# Mutating a helical minibinder against a DUF2695 domain

The starting design was a 92-residue minibinder with three helices, modelled against a DUF2695 domain-containing protein from Pseudomonadota. All the structures and binding effects described here were computed, and none was measured.

Target sequence: MDQAAKKALKAEFKAKRRVALCASLPMPLAQLKALFSFLDRTDAPPCDHSLTQTRVFLNQQGLASELVVPWLNEHGGYCDCEVLANVHDEVGDLIGWHLDEEP

Starting binder sequence: SIEEFAEEFREELMEELEENLEELKEVKTPEELEDLAREIKFRLMRLVREKARESLSKEEQKVFLRIMRRFVRRMWKRIDEVYDEVFDELAQ

The binder lay against the target through its second and third helices. At one end, binder P30, E34 and F87 gathered around F13 on the target's first helix. In the middle, binder F42 and M45 covered a patch formed by target H75, G76, C81, A85 and N86, while binder R38, K41 and R49 made salt bridges to target E90, D89 and E82, respectively. At the far end, the start of helix 3 met the target loop carrying P46 and H49.

A script chose the mutations. Each variant was built on the current lead, meaning the best design up to that point, and compared with it. Mutations always refer to the binder.

1. The first variant combined E34V in helix 2 with K58P at the start of helix 3. E34 had rested against target F13 and R17, forming a salt bridge with the latter, and K58 had touched target P46. Predicted affinity improved, and this variant became the current lead. V34 kept both neighbours without the salt bridge, and P58 still met P46. Valine may offer the F13 ring a better nonpolar surface, and proline often fits well where a helix begins, but neither mutation was tested alone. Elsewhere, binder D80 no longer sat near the like-charged target D89, binder D84 lost its salt bridges to target K10 and K14, and binder R38 came close to target R17.

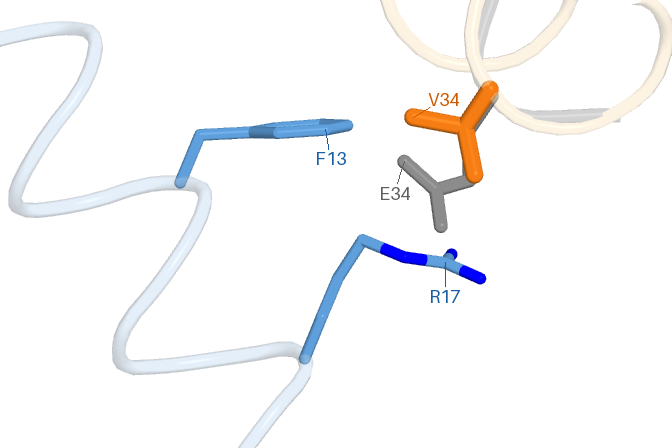
E34V beside target F13 and R17, with the old side chain in gray, the new one in orange and target residues in blue. Here and below, any dashes link polar atoms that lie close in one sampled model; the text goes by what most predictions agree on, which may be fewer bonds.

2. P30R replaced a helix 2 proline that leaned on target F13. Introducing it left predicted binding about the same, and the lead was kept. The arginine touched target L9 as well as F13, while binder R66 lost a hydrogen bond to the backbone of target D40. The carbon stretch of an arginine can probably cover this nonpolar spot about as well as a proline ring.

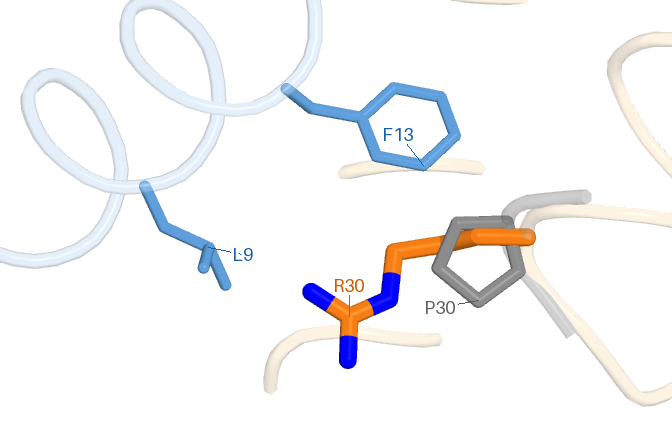
P30R with target L9 and F13.

3. R38N shortened a helix 2 residue that had lain against target E90, formed a salt bridge with it and donated a hydrogen bond to the backbone of target E74, all while close to the positive target R17. Modelled affinity weakened sharply, and the variant was set aside. The asparagine managed only a hydrogen bond to E90, and binder R69 and R73 lost touch with target L99 and H98. Any relief from repulsion by R17 seemed to matter much less than the lost charge pair and the reach to the backbone.

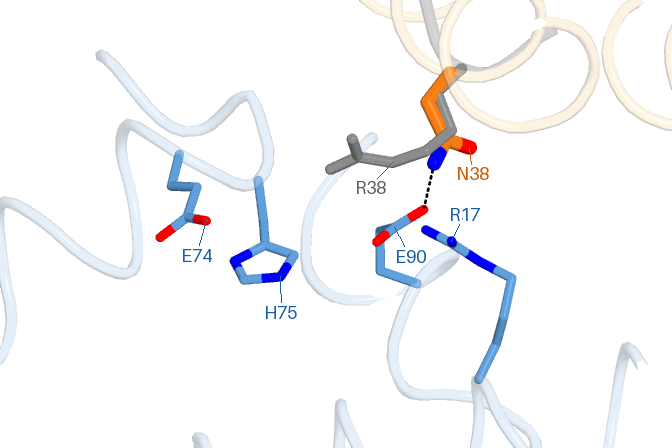
R38N among target R17, E74, H75 and E90.

4. R69N and R73Y changed neighbouring turns of helix 3. R69 had formed a salt bridge with target D40 and touched target L99 and D100, while R73 had hydrogen bonded to target H98. When both mutations entered the current lead, predicted binding declined steeply, so neither was kept. N69 only grazed the target, and Y73 found no lasting partner. New contacts from binder K41 and R70 to target D89 and E101 did not compensate. Removing positive charge beside an acidic stretch of the target was a likely cause, though the loss could not be divided between the two mutations.

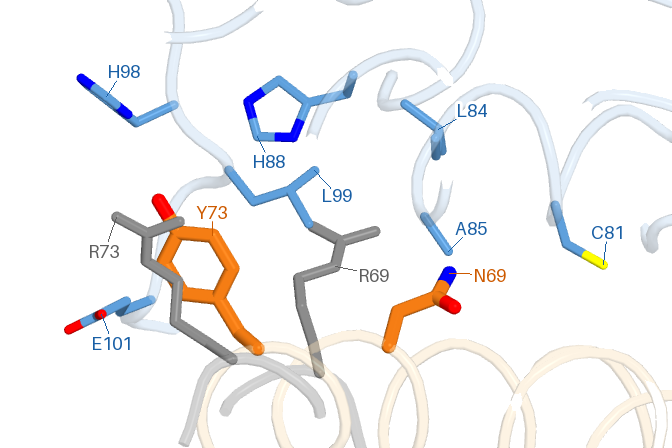
R69N and R73Y with nearby target residues, including L84, H88, H98 and L99.

5. E31W and F42N both fell in helix 2. E31 had touched target F13, and F42 had covered target H75, G76, N86 and E90. Computed affinity worsened greatly, and the pair was dropped. The variant could not be placed on the target with confidence, so it had no reliable contacts to inspect. Swapping a central aromatic ring for a small polar group plausibly left a gap, but the bulky tryptophan at position 31 could also have interfered.

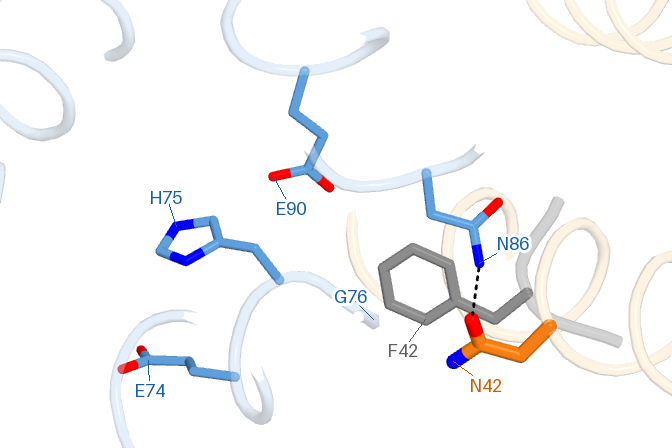
F42N with target E74, H75, G76, N86 and E90.

6. E31D and R53F altered opposite ends of helix 2, where E31 met target F13 and R53 lay against target H49. Introducing them lowered predicted binding, and the lead stood. D31 traded F13 for a salt bridge with target R17, and F53 touched target C47 as well as H49. Binder R38 also no longer sat close to R17. These changes looked reasonable on paper, and the contacts did not explain the decline.

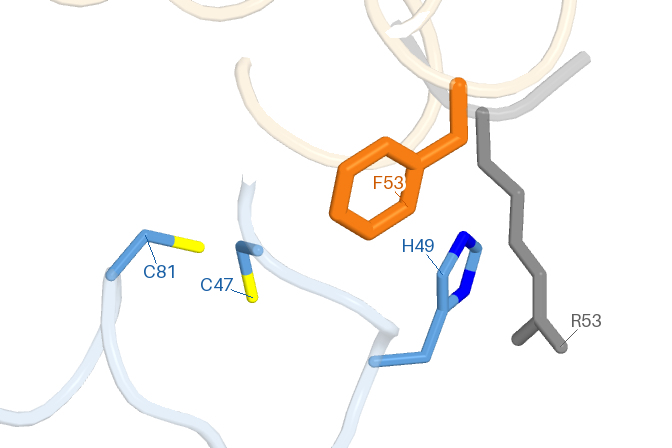
R53F near target C47, H49 and C81.

7. M45W enlarged a residue in the middle of helix 2 that had been touching target A85 and N86. It improved predicted affinity and became the current lead, joining V34 and P58. The tryptophan spread across target C81, E82, A85 and N86. Binder W76 also gained contact with A85 and binder D84 regained its salt bridge to target K14, although binder R69 and R73 slipped from target L99 and H98. Since this was the only mutation, it earned the credit. A broad, rigid ring probably covered this face of the target helix more fully than a slender methionine.

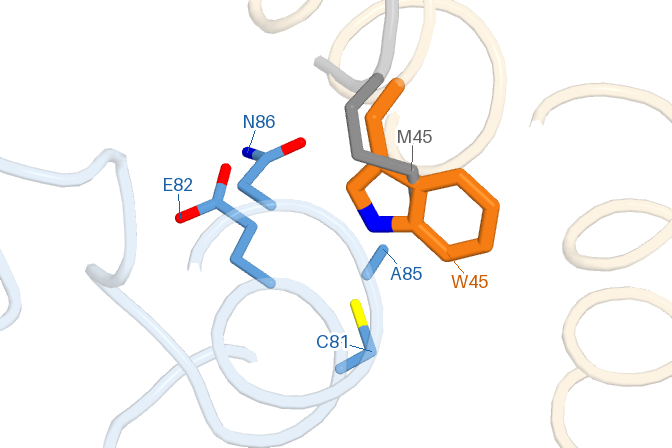
M45W against target C81, E82, A85 and N86.

8. E19K reversed a charge in helix 1, at a position with no regular partner on the target. Modelled binding held steady, and the mutation was not retained. The lysine likewise stayed out of the interface, which probably explained the neutral result. Binder R49 lost its hydrogen bond to target H49 without an evident cost.

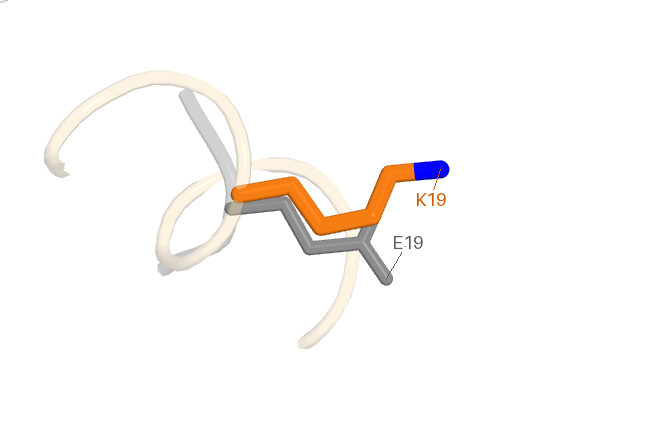
E19K, with no target residue close enough to be drawn.

9. R38K in helix 2 came with R70P in helix 3. R38 had been holding target E90 and the E74 backbone, while R70 only brushed target D100. Predicted affinity was maintained, and the lead did not change. The lysine preserved both the salt bridge and the backbone hydrogen bond, and the proline rested on D100. Set beside R38N, this suggested that position 38 needed a long, positive side chain, though not necessarily arginine. Proline usually strains the middle of a helix, but no net penalty appeared for this pair.

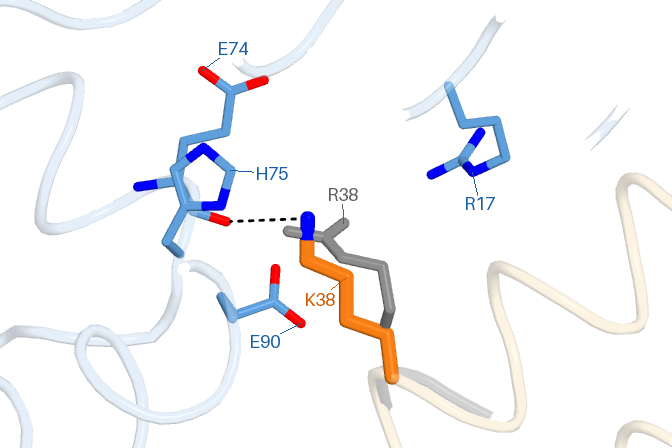
R38K with target R17, E74, H75 and E90.

10. F42Y and R49K were conservative swaps in helix 2. F42 had covered target H75, G76, N86 and E90. R49 had lain across target C79, C81 and E82, with a salt bridge to E82 and a hydrogen bond to target H49. Introducing the pair left computed binding essentially intact, and neither was adopted. Y42 kept the ring contacts and added hydrogen bonds to E90 and the backbones of H75 and G76, while K49 kept everything but the bond to H49. Each replacement seemed to preserve the main job of its predecessor.

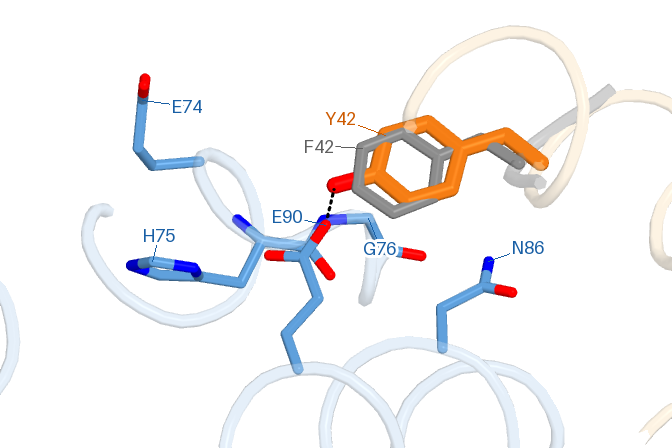
F42Y beside target E74, H75, G76, N86 and E90.

11. P58W and D84G changed the two ends of helix 3. P58 had sat against target P46, and D84 had formed a salt bridge with target K14. Predicted affinity weakened, and the variant was discarded. W58 reached target D48 as well as P46, but G84 hardly met the target, just skimming K10. In the centre, binder W45 lost target N86 and binder W76 lost target A85. The missing salt bridge, a helix loosened by glycine or the bulk at position 58 could each have contributed.

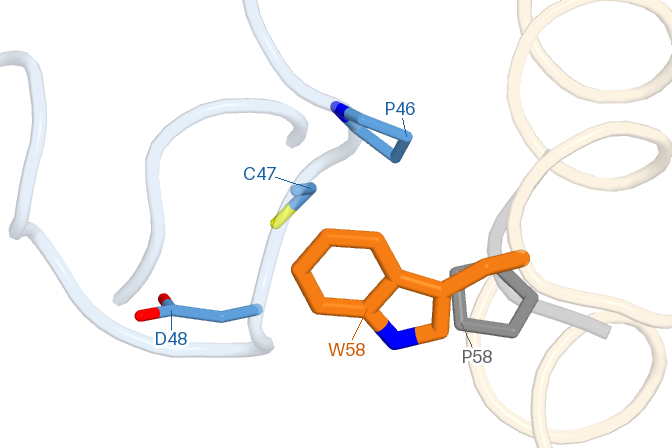
P58W next to target P46, C47 and D48.

12. R38W put a large aromatic ring in place of the helix 2 arginine that linked target E90 and the E74 backbone. With it in the current lead, modelled binding declined severely, so the arginine stayed. The tryptophan still touched E90 but made neither the salt bridge nor the hydrogen bond. Binder F42 and W45 also lost contact with target E90 and N86, respectively. Both uncharged replacements at this position had now done badly while lysine had been tolerated, pointing to positive charge with enough reach as the requirement.

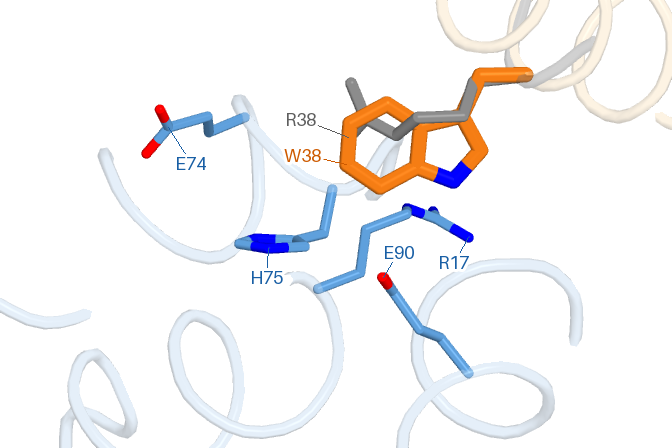
R38W among target R17, E74, H75 and E90.

13. F42Y returned on its own, adding a hydroxyl to the helix 2 ring that covered target H75, G76, N86 and E90. Predicted affinity was effectively unchanged, and the lead kept its phenylalanine. The tyrosine held the same neighbours and hydrogen bonded to E90 and the H75 backbone. Polar groups give up bonds to water when they enter an interface, which may be why the new bonds brought no net gain.

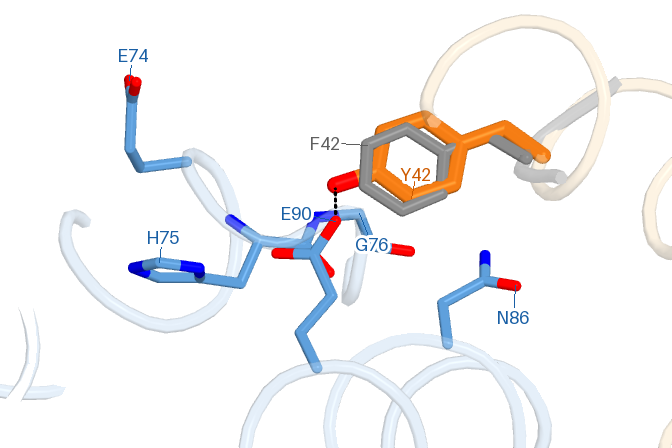
F42Y as a single mutation, with target E74, H75, G76, N86 and E90.

14. K41L in helix 2 was paired with F87R in helix 3. K41 had made a salt bridge to target D89, and F87 had nestled among target L9, K10 and F13. Introducing them lowered predicted binding drastically, and both were rejected. No trustworthy bound arrangement emerged. Leucine could not replace the charge pair, and arginine would have put a positive charge on a nonpolar patch bordered by target lysines. Either change, or both, might have been responsible.

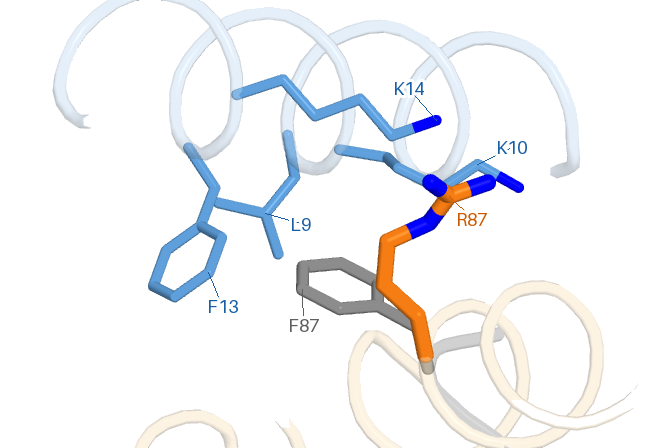
F87R overlaid on the current lead's pose, with target L9, K10, F13 and K14.

15. L65Y enlarged a helix 3 residue that touched target C81. It left modelled affinity much as it was, and was not carried forward. The tyrosine kept C81 and hydrogen bonded to target H49, as did binder R53. Meanwhile, binder R49 lost its own bond to that histidine and binder W45 lost target N86. The contacts appeared to have been rearranged more than strengthened.

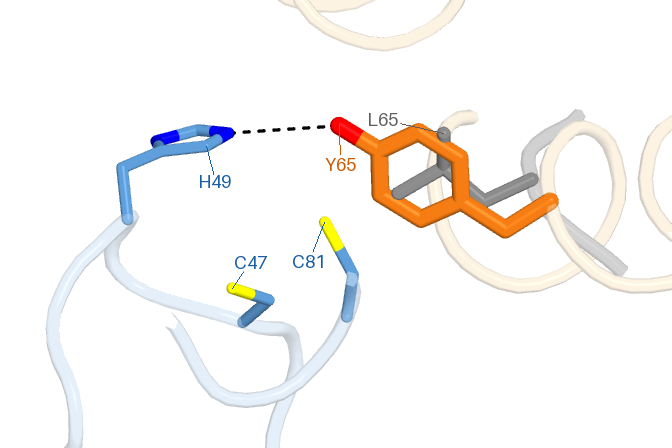
L65Y near target C47, H49 and C81.

16. Q92D changed the binder's C-terminal residue, which had only a glancing contact with target K6. When it was added to the current lead, predicted binding stayed level, and the glutamine remained. The aspartate formed a salt bridge with K6. A charge pair on a chain end is likely to be mobile and surrounded by water, which could explain why it added so little.

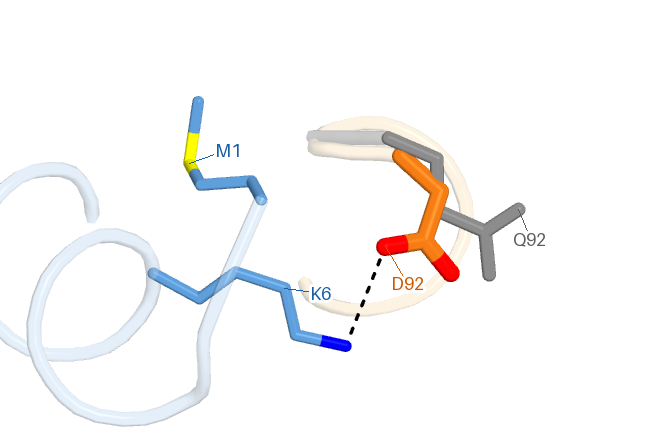
Q92D with target M1 and K6.

17. E59M replaced a glutamate near the start of helix 3 that just skirted target P46. Computed affinity was maintained, leaving the lead in place. The methionine settled against P46, a chemically sensible nonpolar pairing. Binder P58 already touched that proline, so there may have been little left to gain.

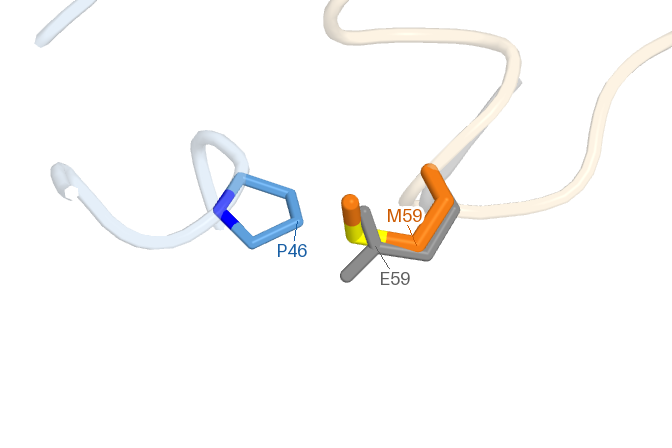
E59M beside target P46.

18. W45F and R49Y changed adjacent turns of helix 2. W45 had covered target C81, E82, A85 and N86, while R49 had engaged target H49, C79, C81 and E82. Together they left predicted binding roughly intact, and neither was kept. F45 touched the same residues as the tryptophan, consistent with an aromatic ring suiting this site. Y49 retained H49, C79 and C81 but gave up the salt bridge to E82, which binder R46 picked up. That handover may have cushioned the change. Farther away, binder R69 lost a salt bridge to target D100 and regained target L99.

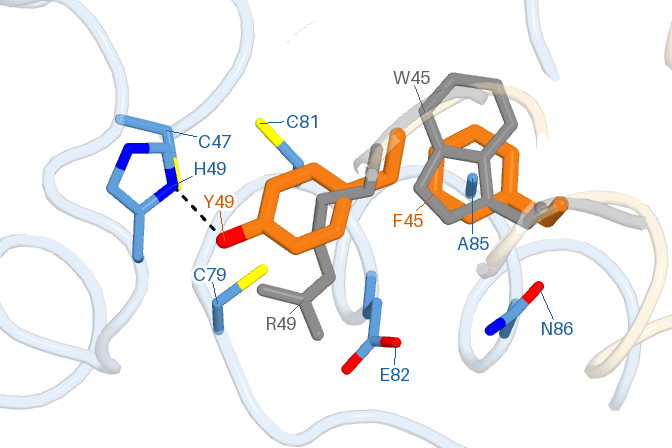
W45F and R49Y with nearby target residues, including H49, C79, C81, E82, A85 and N86.

19. R70L replaced a helix 3 arginine that made only faint contact with target D100. It left predicted affinity about where it was, and the lead was retained. The leucine lay against D100, and binder R49 gained contact with target H49. As with the earlier proline, the result suggested that position 70 was peripheral and its charge dispensable.

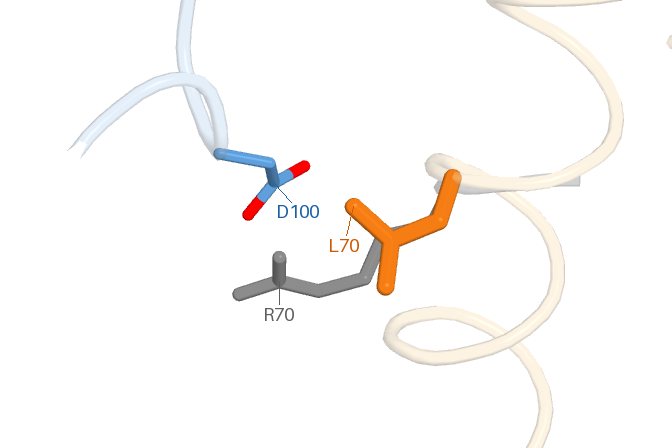
R70L next to target D100.

The best design overall was variant 7, carrying E34V, M45W and K58P. Its predicted binding was far better than that of the starting design, and its interface was modelled with confidence.

Final binder sequence: SIEEFAEEFREELMEELEENLEELKEVKTPEELVDLAREIKFRLWRLVREKARESLSPEEQKVFLRIMRRFVRRMWKRIDEVYDEVFDELAQ

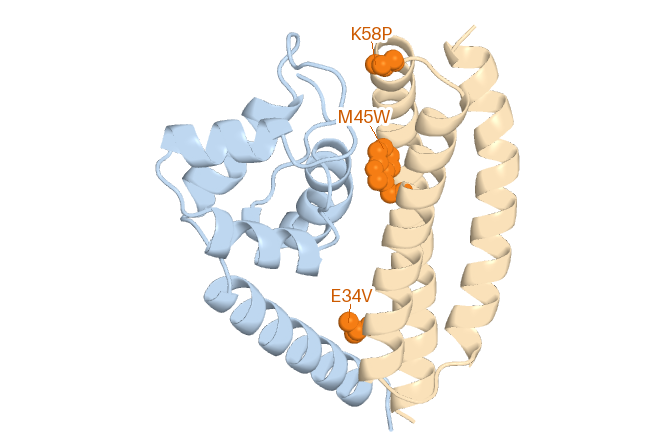
The whole final complex, with the target in pale blue, the binder in pale orange and the side chains that differ from the start as orange spheres.

For this target, the predictions favored an aromatic centre bordered by positive charges. Binder position 45 did better with tryptophan than methionine over target C81, E82, A85 and N86, and phenylalanine was tolerated there alongside R49Y. Position 42 accepted phenylalanine or tyrosine over target H75 and G76. Position 38 gave the clearest requirement, a long, positive side chain able to reach target E90 and the E74 backbone.

Evidence from paired mutations was less specific, but it favored keeping binder K41 opposite target D89, binder R69 and R73 near target D40 and D100, and binder F87 on the patch around target F13. It also supported binder V34 beside F13 and binder P58 against target P46. Position 49 was more flexible, with arginine, lysine and tyrosine all covering target C79 and C81.

The predictions argued against neutralizing position 38 and, more tentatively, against a small polar residue at 42, a positive charge at 87 or glycine at 84. Extra hydrogen bonds at 42 and 65, and new edge contacts at 30, 59, 70 and 92, brought no clear predicted benefit. What they favored was covering the central patch well while keeping the charge pairs around it.